# Editing a nanobody against an IrrE N-terminal-like domain

The target is an IrrE N-terminal-like domain-containing protein from Limosilactobacillus.

Target sequence: MDVHNIVKQLNISVHYIDMEKPGYATISADKQLKFVFVSNRYPARVQKVTLIHELEHIAKQSGQTALYNATVSARLKMESEINRCVVYELVDDYIKHTGIEPENINYVDFMQLNYISSDYELVVKKTIKNYK

Starting nanobody, numbered sequentially along its chain: QVQLQESGGGLVQAGGSLRLSCAASGTLSGLNLMGWYRQAPGKERELVASIFTTGRINYADSVKGRFTISRDNAKNTVYLQMNSLKPEDTAVYYCAVVQRRTGPTPGYYKYWGQGTQVTVSS

All structures and outcomes here are computed predictions, untested by experiment.

## Trial 1: S50I and V98K

As a result of S50I in CDR2 and V98K in CDR3, predicted affinity decreases. The edits add a branched hydrophobic side chain and a positive charge. Neither the variant nor the starting design has a reliable pose on the target, so contacts cannot explain the loss. The starting design remains the baseline, the best design so far.

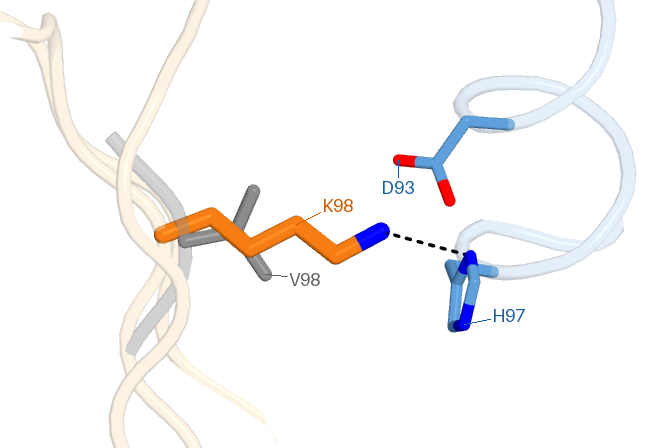
V98K near target D93 and H97, with the old binder laid onto the new pose; the old side chain is gray, the new one orange and target residues blue. These views use one predicted model apiece and draw its polar contacts as dashes; a bond that most other predictions lack is treated as absent in the text.

## Trial 2: F52L and N58F

F52L and N58F, both in CDR2, probably impair binding. Position 52 gives up an aromatic ring, while position 58 gains one in place of a polar amide. The pose is still uncertain and neither edit can be singled out. Both are dropped.

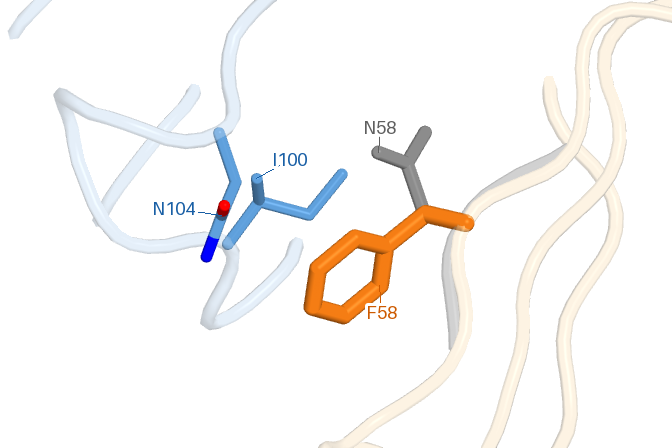
N58F near target I100 and N104, with the old binder laid onto the new pose.

## Trial 3: T54I and Y108V

With T54I in CDR2 and Y108V in CDR3 present, the binder's hold on the target is predicted to loosen. Each edit removes a hydroxyl group, and valine is also much smaller than tyrosine. No dependable contacts show which change matters, and the baseline stands.

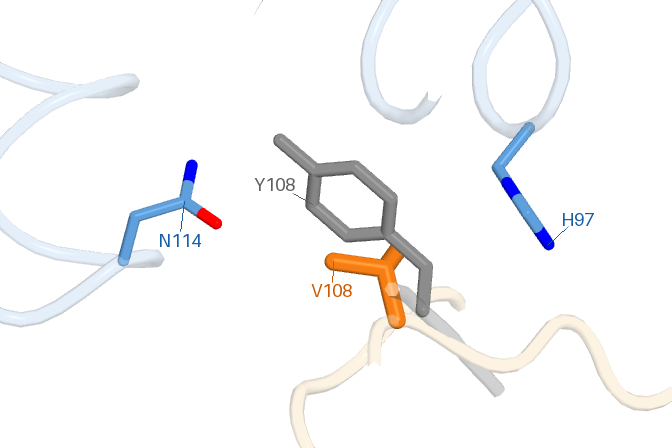
Y108V near target H97 and N114, with the old binder laid onto the new pose.

## Trial 4: Y108Q

Y108Q yields a binder predicted to grip the target about as firmly as the baseline. A flexible amide replaces the aromatic ring in CDR3, but the binder still has no well-defined placement, so the tie says little about what this position needs. The edit is not kept.

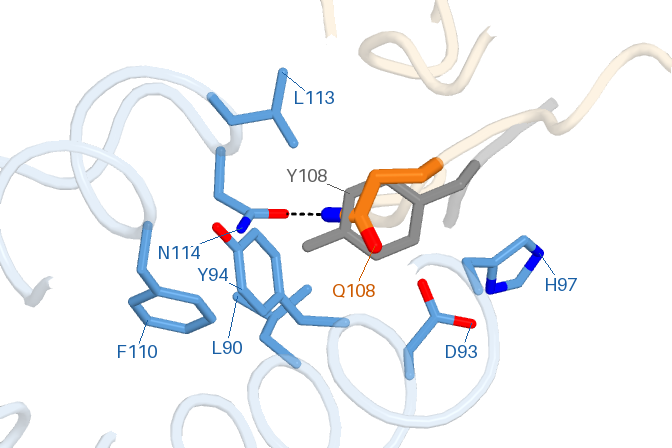
Y108Q with target L90, D93, Y94, H97, F110, L113 and N114.

## Trial 5: S50E

The S50E variant is predicted to associate less readily than the baseline. Both replacements tried for this CDR2 serine, isoleucine and glutamate, are larger than it, which may point to limited room. Without a trustworthy pose, size cannot be separated from charge. Serine stays.

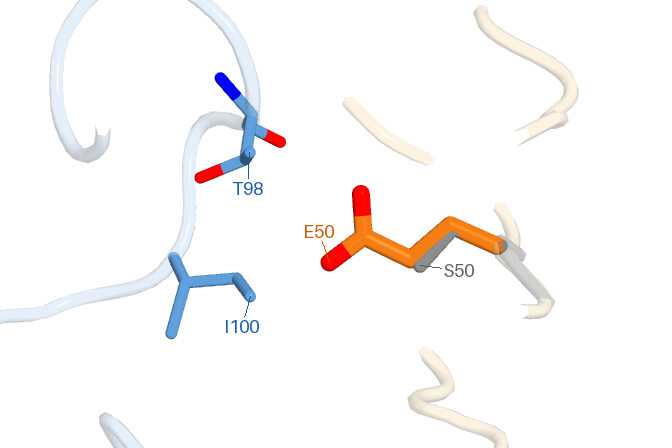
S50E near target T98 and I100, with the old binder laid onto the new pose.

## Trial 6: Y108F

With Y108F, the binder is expected to bind about as tightly as before. The edit removes only the tyrosine's hydroxyl, and the pose remains unresolved. The baseline is unchanged.

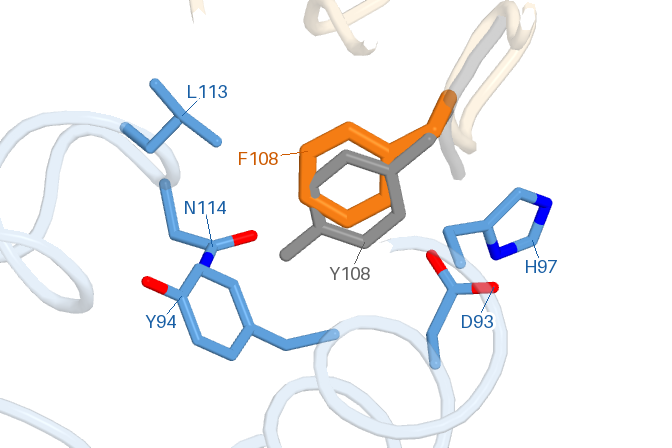
Y108F near target D93, Y94, H97, L113 and N114, with the old binder laid onto the new pose.

## Trial 7: L31I and S50G

As a result of L31I in CDR1 and S50G in CDR2, predicted affinity increases. A credible pose now appears, with the binder's I31 resting against Q112 and L113 in a target helix. G50 makes no consistent contact with the target.

Isoleucine may fit the helix surface better, or removing the serine side chain may let the binder settle closer, which would agree with the results for larger residues at 50. The trial does not separate these explanations. Both edits enter the baseline.

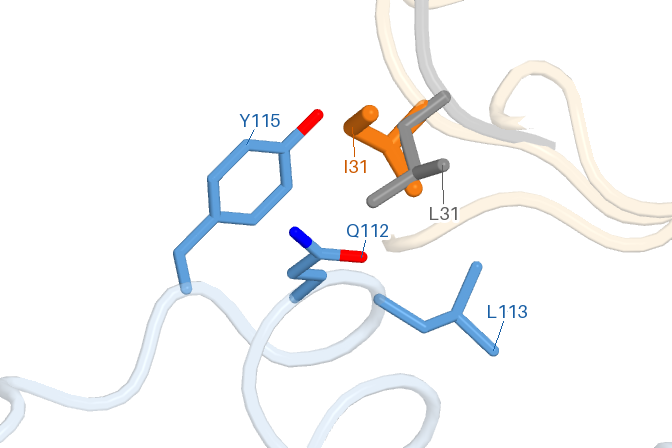
L31I with target Q112, L113 and Y115.

## Trial 8: I31V and F52N

I31V and F52N together probably impair binding severely. In the baseline, I31 meets target Q112 and L113, and the ring of F52 in CDR2 lies against target I100, D109 and L113. The variant has no reliable pose. Both edits remove nonpolar surface around the target's L113, a plausible shared cause, and both are discarded.

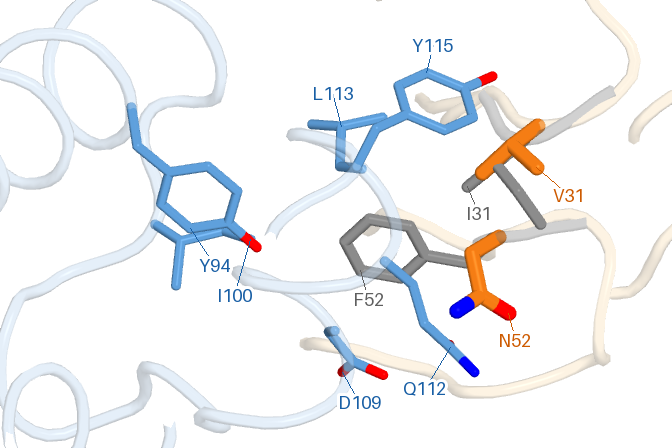
I31V and F52N laid onto the earlier design's pose, with target Y94, I100, D109, Q112, L113 and Y115.

## Trial 9: N58D

With N58D present, the binder's hold is predicted to loosen. In the baseline, this CDR2 asparagine touches target I100 and hydrogen bonds to the backbone of target N104. Aspartate keeps the I100 contact but loses the bond. It lacks the amide's hydrogen bond donor, and its charge may be costly beside a hydrophobic side chain. N58 is retained.

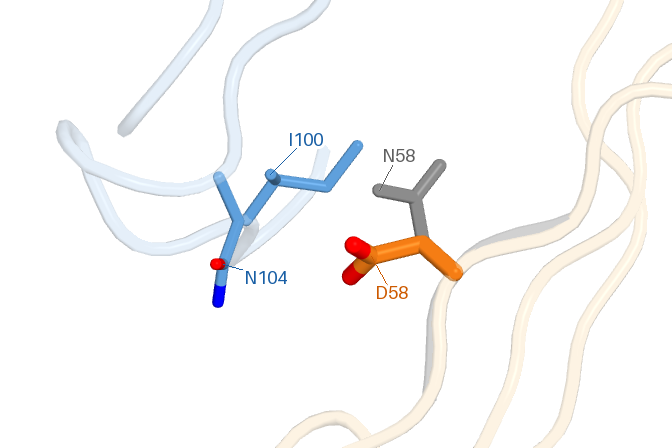
N58D near target I100 and N104, with the old binder laid onto the new pose.

## Trial 10: N32E and R56S

N32E in CDR1 and R56S in CDR2 yield a binder predicted to grip far less firmly than the baseline. N32 only grazes target L113, whereas R56 lies along target N106 and D109 and forms a salt bridge with D109. After the edits the pose is uncertain.

Serine cannot make that salt bridge, which suggests a cause, although the added negative charge at 32 may contribute. Neither edit is kept.

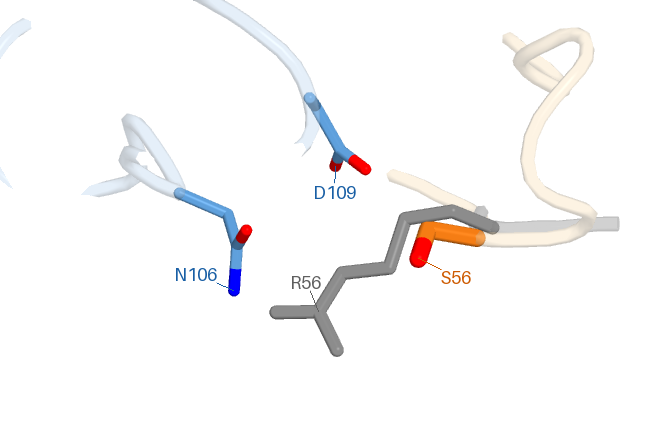
R56S laid onto the earlier design's pose, with target N106 and D109.

## Trial 11: Y108L

The Y108L variant is predicted to associate much more readily than the baseline. The binder's tyrosine contacts D93, Y94, H97 and L113 on the target's helices and hydrogen bonds to N114. Leucine gives up that bond and the packing on D93. It nestles against Y94, H97, L113 and N114, and its backbone hydrogen bonds to H97.

Elsewhere, the binder's G30 gains a backbone hydrogen bond to target Y115, its I31 reaches the same tyrosine, and its V98 meets target T98. The bond from binder N58 to target N104 disappears, so that bond is evidently dispensable here.

Leucine's compact, nonpolar shape may let the whole binder seat better. Size alone seems insufficient, since glutamine brought no gain and valine was part of a losing pair, though both were tried before a clear pose existed. Y108L joins the baseline.

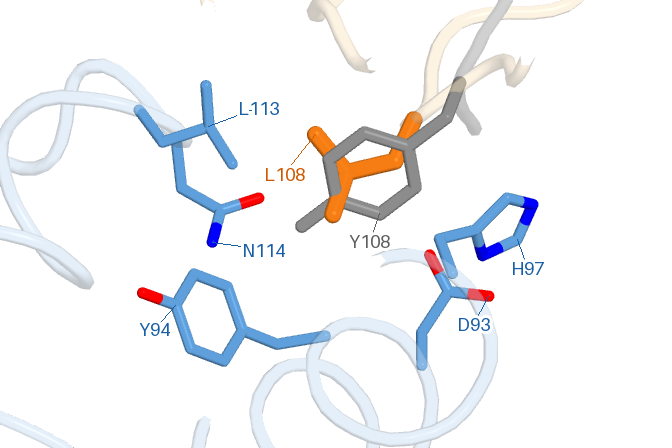
Y108L with target D93, Y94, H97, L113 and N114.

## Trial 12: L108P and Y109N

With L108P and Y109N in CDR3, the binder is expected to bind far less tightly. L108 supplies packing and a backbone hydrogen bond to target H97, which the binder's Y109 only brushes. The variant has no dependable pose. Proline lacks leucine's reach and restricts the backbone, while the loss of Y109 could also unsettle the loop. Both edits are rejected.

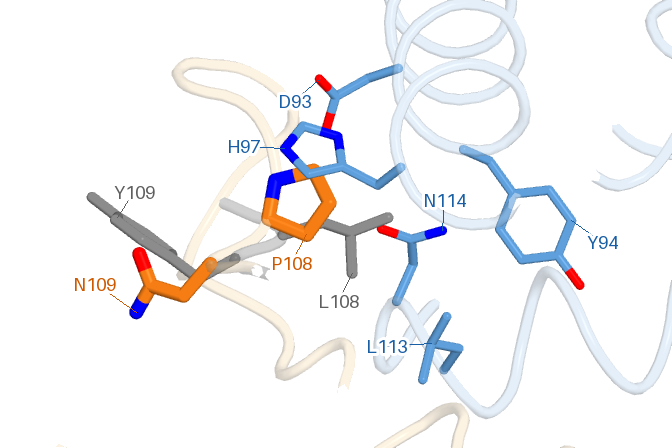
L108P and Y109N laid onto the earlier design's pose, with target D93, Y94, H97, L113 and N114.

## Trial 13: S29T

After S29T in CDR1, predicted affinity roughly holds. Threonine, like serine, makes only glancing contact with target Y115, so its extra methyl group appears to add little. The backbone hydrogen bond from binder G30 to Y115 is lost without an evident penalty. The baseline keeps serine.

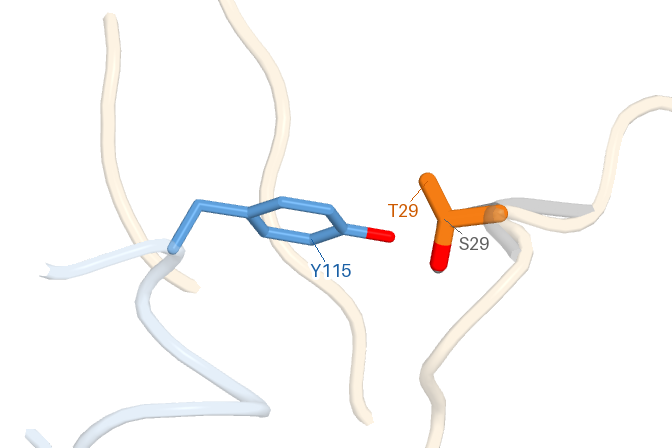
S29T with target Y115.

## Trial 14: S29V and L108I

S29V and L108I together probably impair binding sharply. The light contact of S29 with target Y115 and the extensive contacts of L108 give way to an uncertain pose.

Valine resembles the tolerated threonine in shape, so suspicion falls on L108I, though it is not tested alone. Isoleucine branches closer to the backbone than leucine and may fit poorly among target Y94, H97 and L113. The baseline stands.

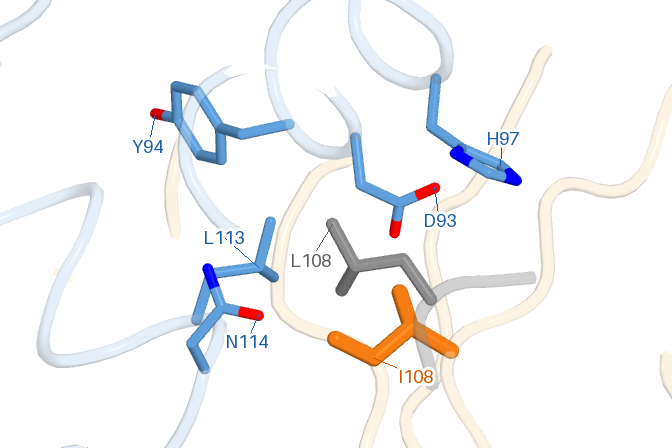
L108I laid onto the earlier design's pose, with target D93, Y94, H97, L113 and N114.

## Trial 15: S29M and P106L

With S29M in CDR1 and P106L in CDR3 present, the binder's hold is predicted to tighten. Methionine lies against target Y115, which serine hardly reaches. The binder's L106 skims target V86 and L90, where proline has no lasting contact. Binder L108 adds a backbone hydrogen bond to target D93, while binder V98 leaves target T98.

Methionine's long, flexible side chain suits an aromatic ring, and replacing proline may free CDR3 to adjust. Either could account for the gain, and both edits are carried forward.

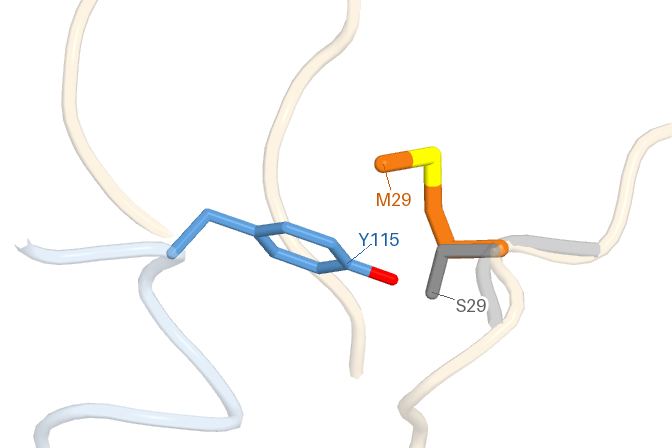
S29M near target Y115, with the old binder laid onto the new pose.

## Trial 16: L33M and T53S

L33M in CDR1 and T53S in CDR2 yield a binder predicted to grip far less firmly than the baseline. L33 rests on target T98, T53 has no persistent target contact, and the variant cannot be placed reliably. Both edits remove a branch point and might disturb the loops' shape, but the contacts do not explain so large a loss. Neither is kept.

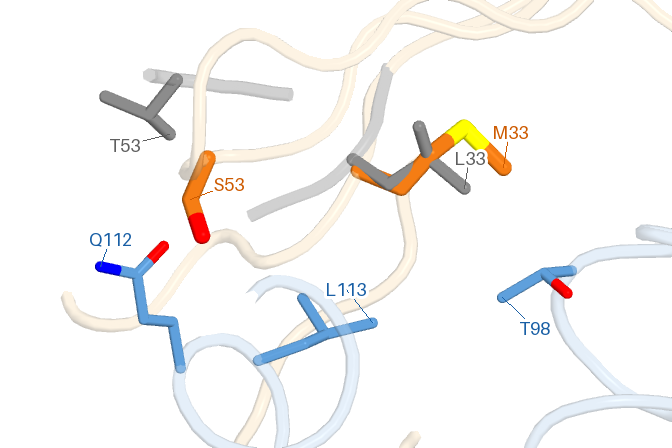
L33M and T53S laid onto the earlier design's pose, with target T98, Q112 and L113.

## Trial 17: F52V and L108F

The variant carrying F52V and L108F is predicted to associate much less readily than the baseline, and its pose is uncertain. Valine is probably too short to span target I100, D109 and L113 as F52 does. Phenylalanine returns a ring to position 108, where leucine outperformed tyrosine, and may disrupt the backbone bonds to target D93 and H97. Either could be responsible, and both are dropped.

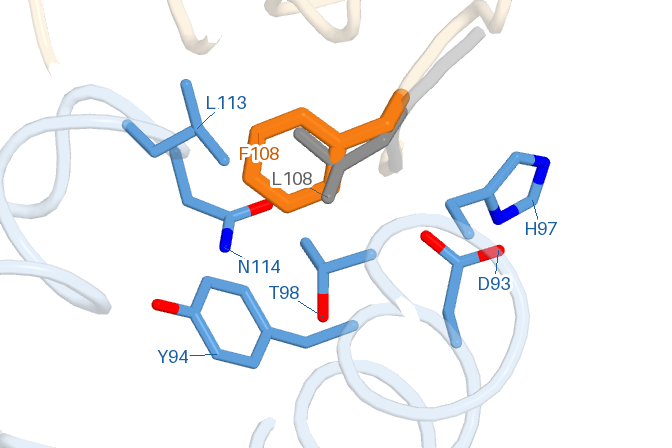
L108F laid onto the earlier design's pose, with target D93, Y94, H97, T98, L113 and N114.

## Trial 18: G30H and N32K

With G30H and N32K in CDR1, the binder is expected to bind far less tightly. In the baseline, the backbone of G30 hydrogen bonds to target Y115, and N32 lightly touches target L113. No reliable pose survives. Histidine may crowd the loop or exclude a conformation open to glycine, and lysine brings a charge near a hydrophobic residue. The baseline is retained.

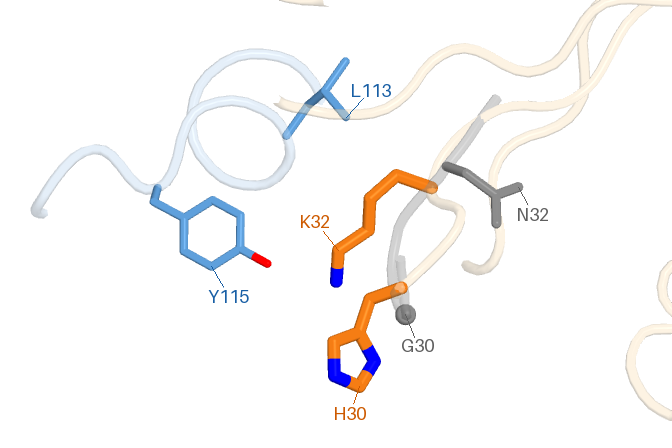
N32K and G30H with target L113 and Y115.

## The final design

The best design comes from trial 15 and carries S29M, L31I, S50G, P106L and Y108L. It has a confidently modelled interface and is predicted to bind far better than the starting nanobody.

Final sequence: QVQLQESGGGLVQAGGSLRLSCAASGTLMGINLMGWYRQAPGKERELVAGIFTTGRINYADSVKGRFTISRDNAKNTVYLQMNSLKPEDTAVYYCAVVQRRTGPTLGLYKYWGQGTQVTVSS

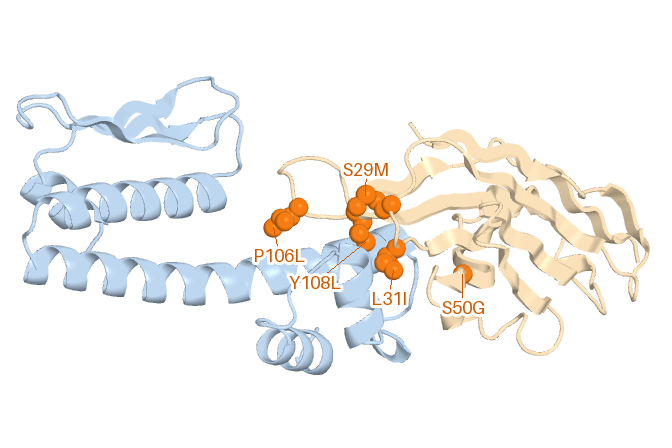
The whole final complex, with the target pale blue, the binder pale orange and side chains that differ from the start as orange spheres.

## What this target wants from a binder

The predictions most clearly favor leucine at binder position 108, packed among target Y94, H97, L113 and N114, with its backbone bonded to D93 and H97. Around target Q112, L113 and Y115, they favor a CDR1 with a long nonpolar side chain at 29, glycine at 30 and isoleucine at 31. In CDR2, they favor minimal bulk at 50, an aromatic ring at 52 across target I100 and L113, arginine at 56 opposite target D109, and neutral asparagine at 58.

Binder L33, Y37, L47, V98 and K110 cover the target stretch from H97 to I100, with Y37 and K110 hydrogen bonding to its backbone. Binder R100 meets target N114 and Y115, and binder P104 meets target Y42. These positions are little tested or untested.

The predictions argue against glutamate at 50, aspartate at 58 and tyrosine in place of leucine at 108. On the weaker evidence of paired edits, they also discourage shrinking residues 31, 52 or 56, enlarging 30, charging 32, or replacing L108 with proline, phenylalanine or even isoleucine.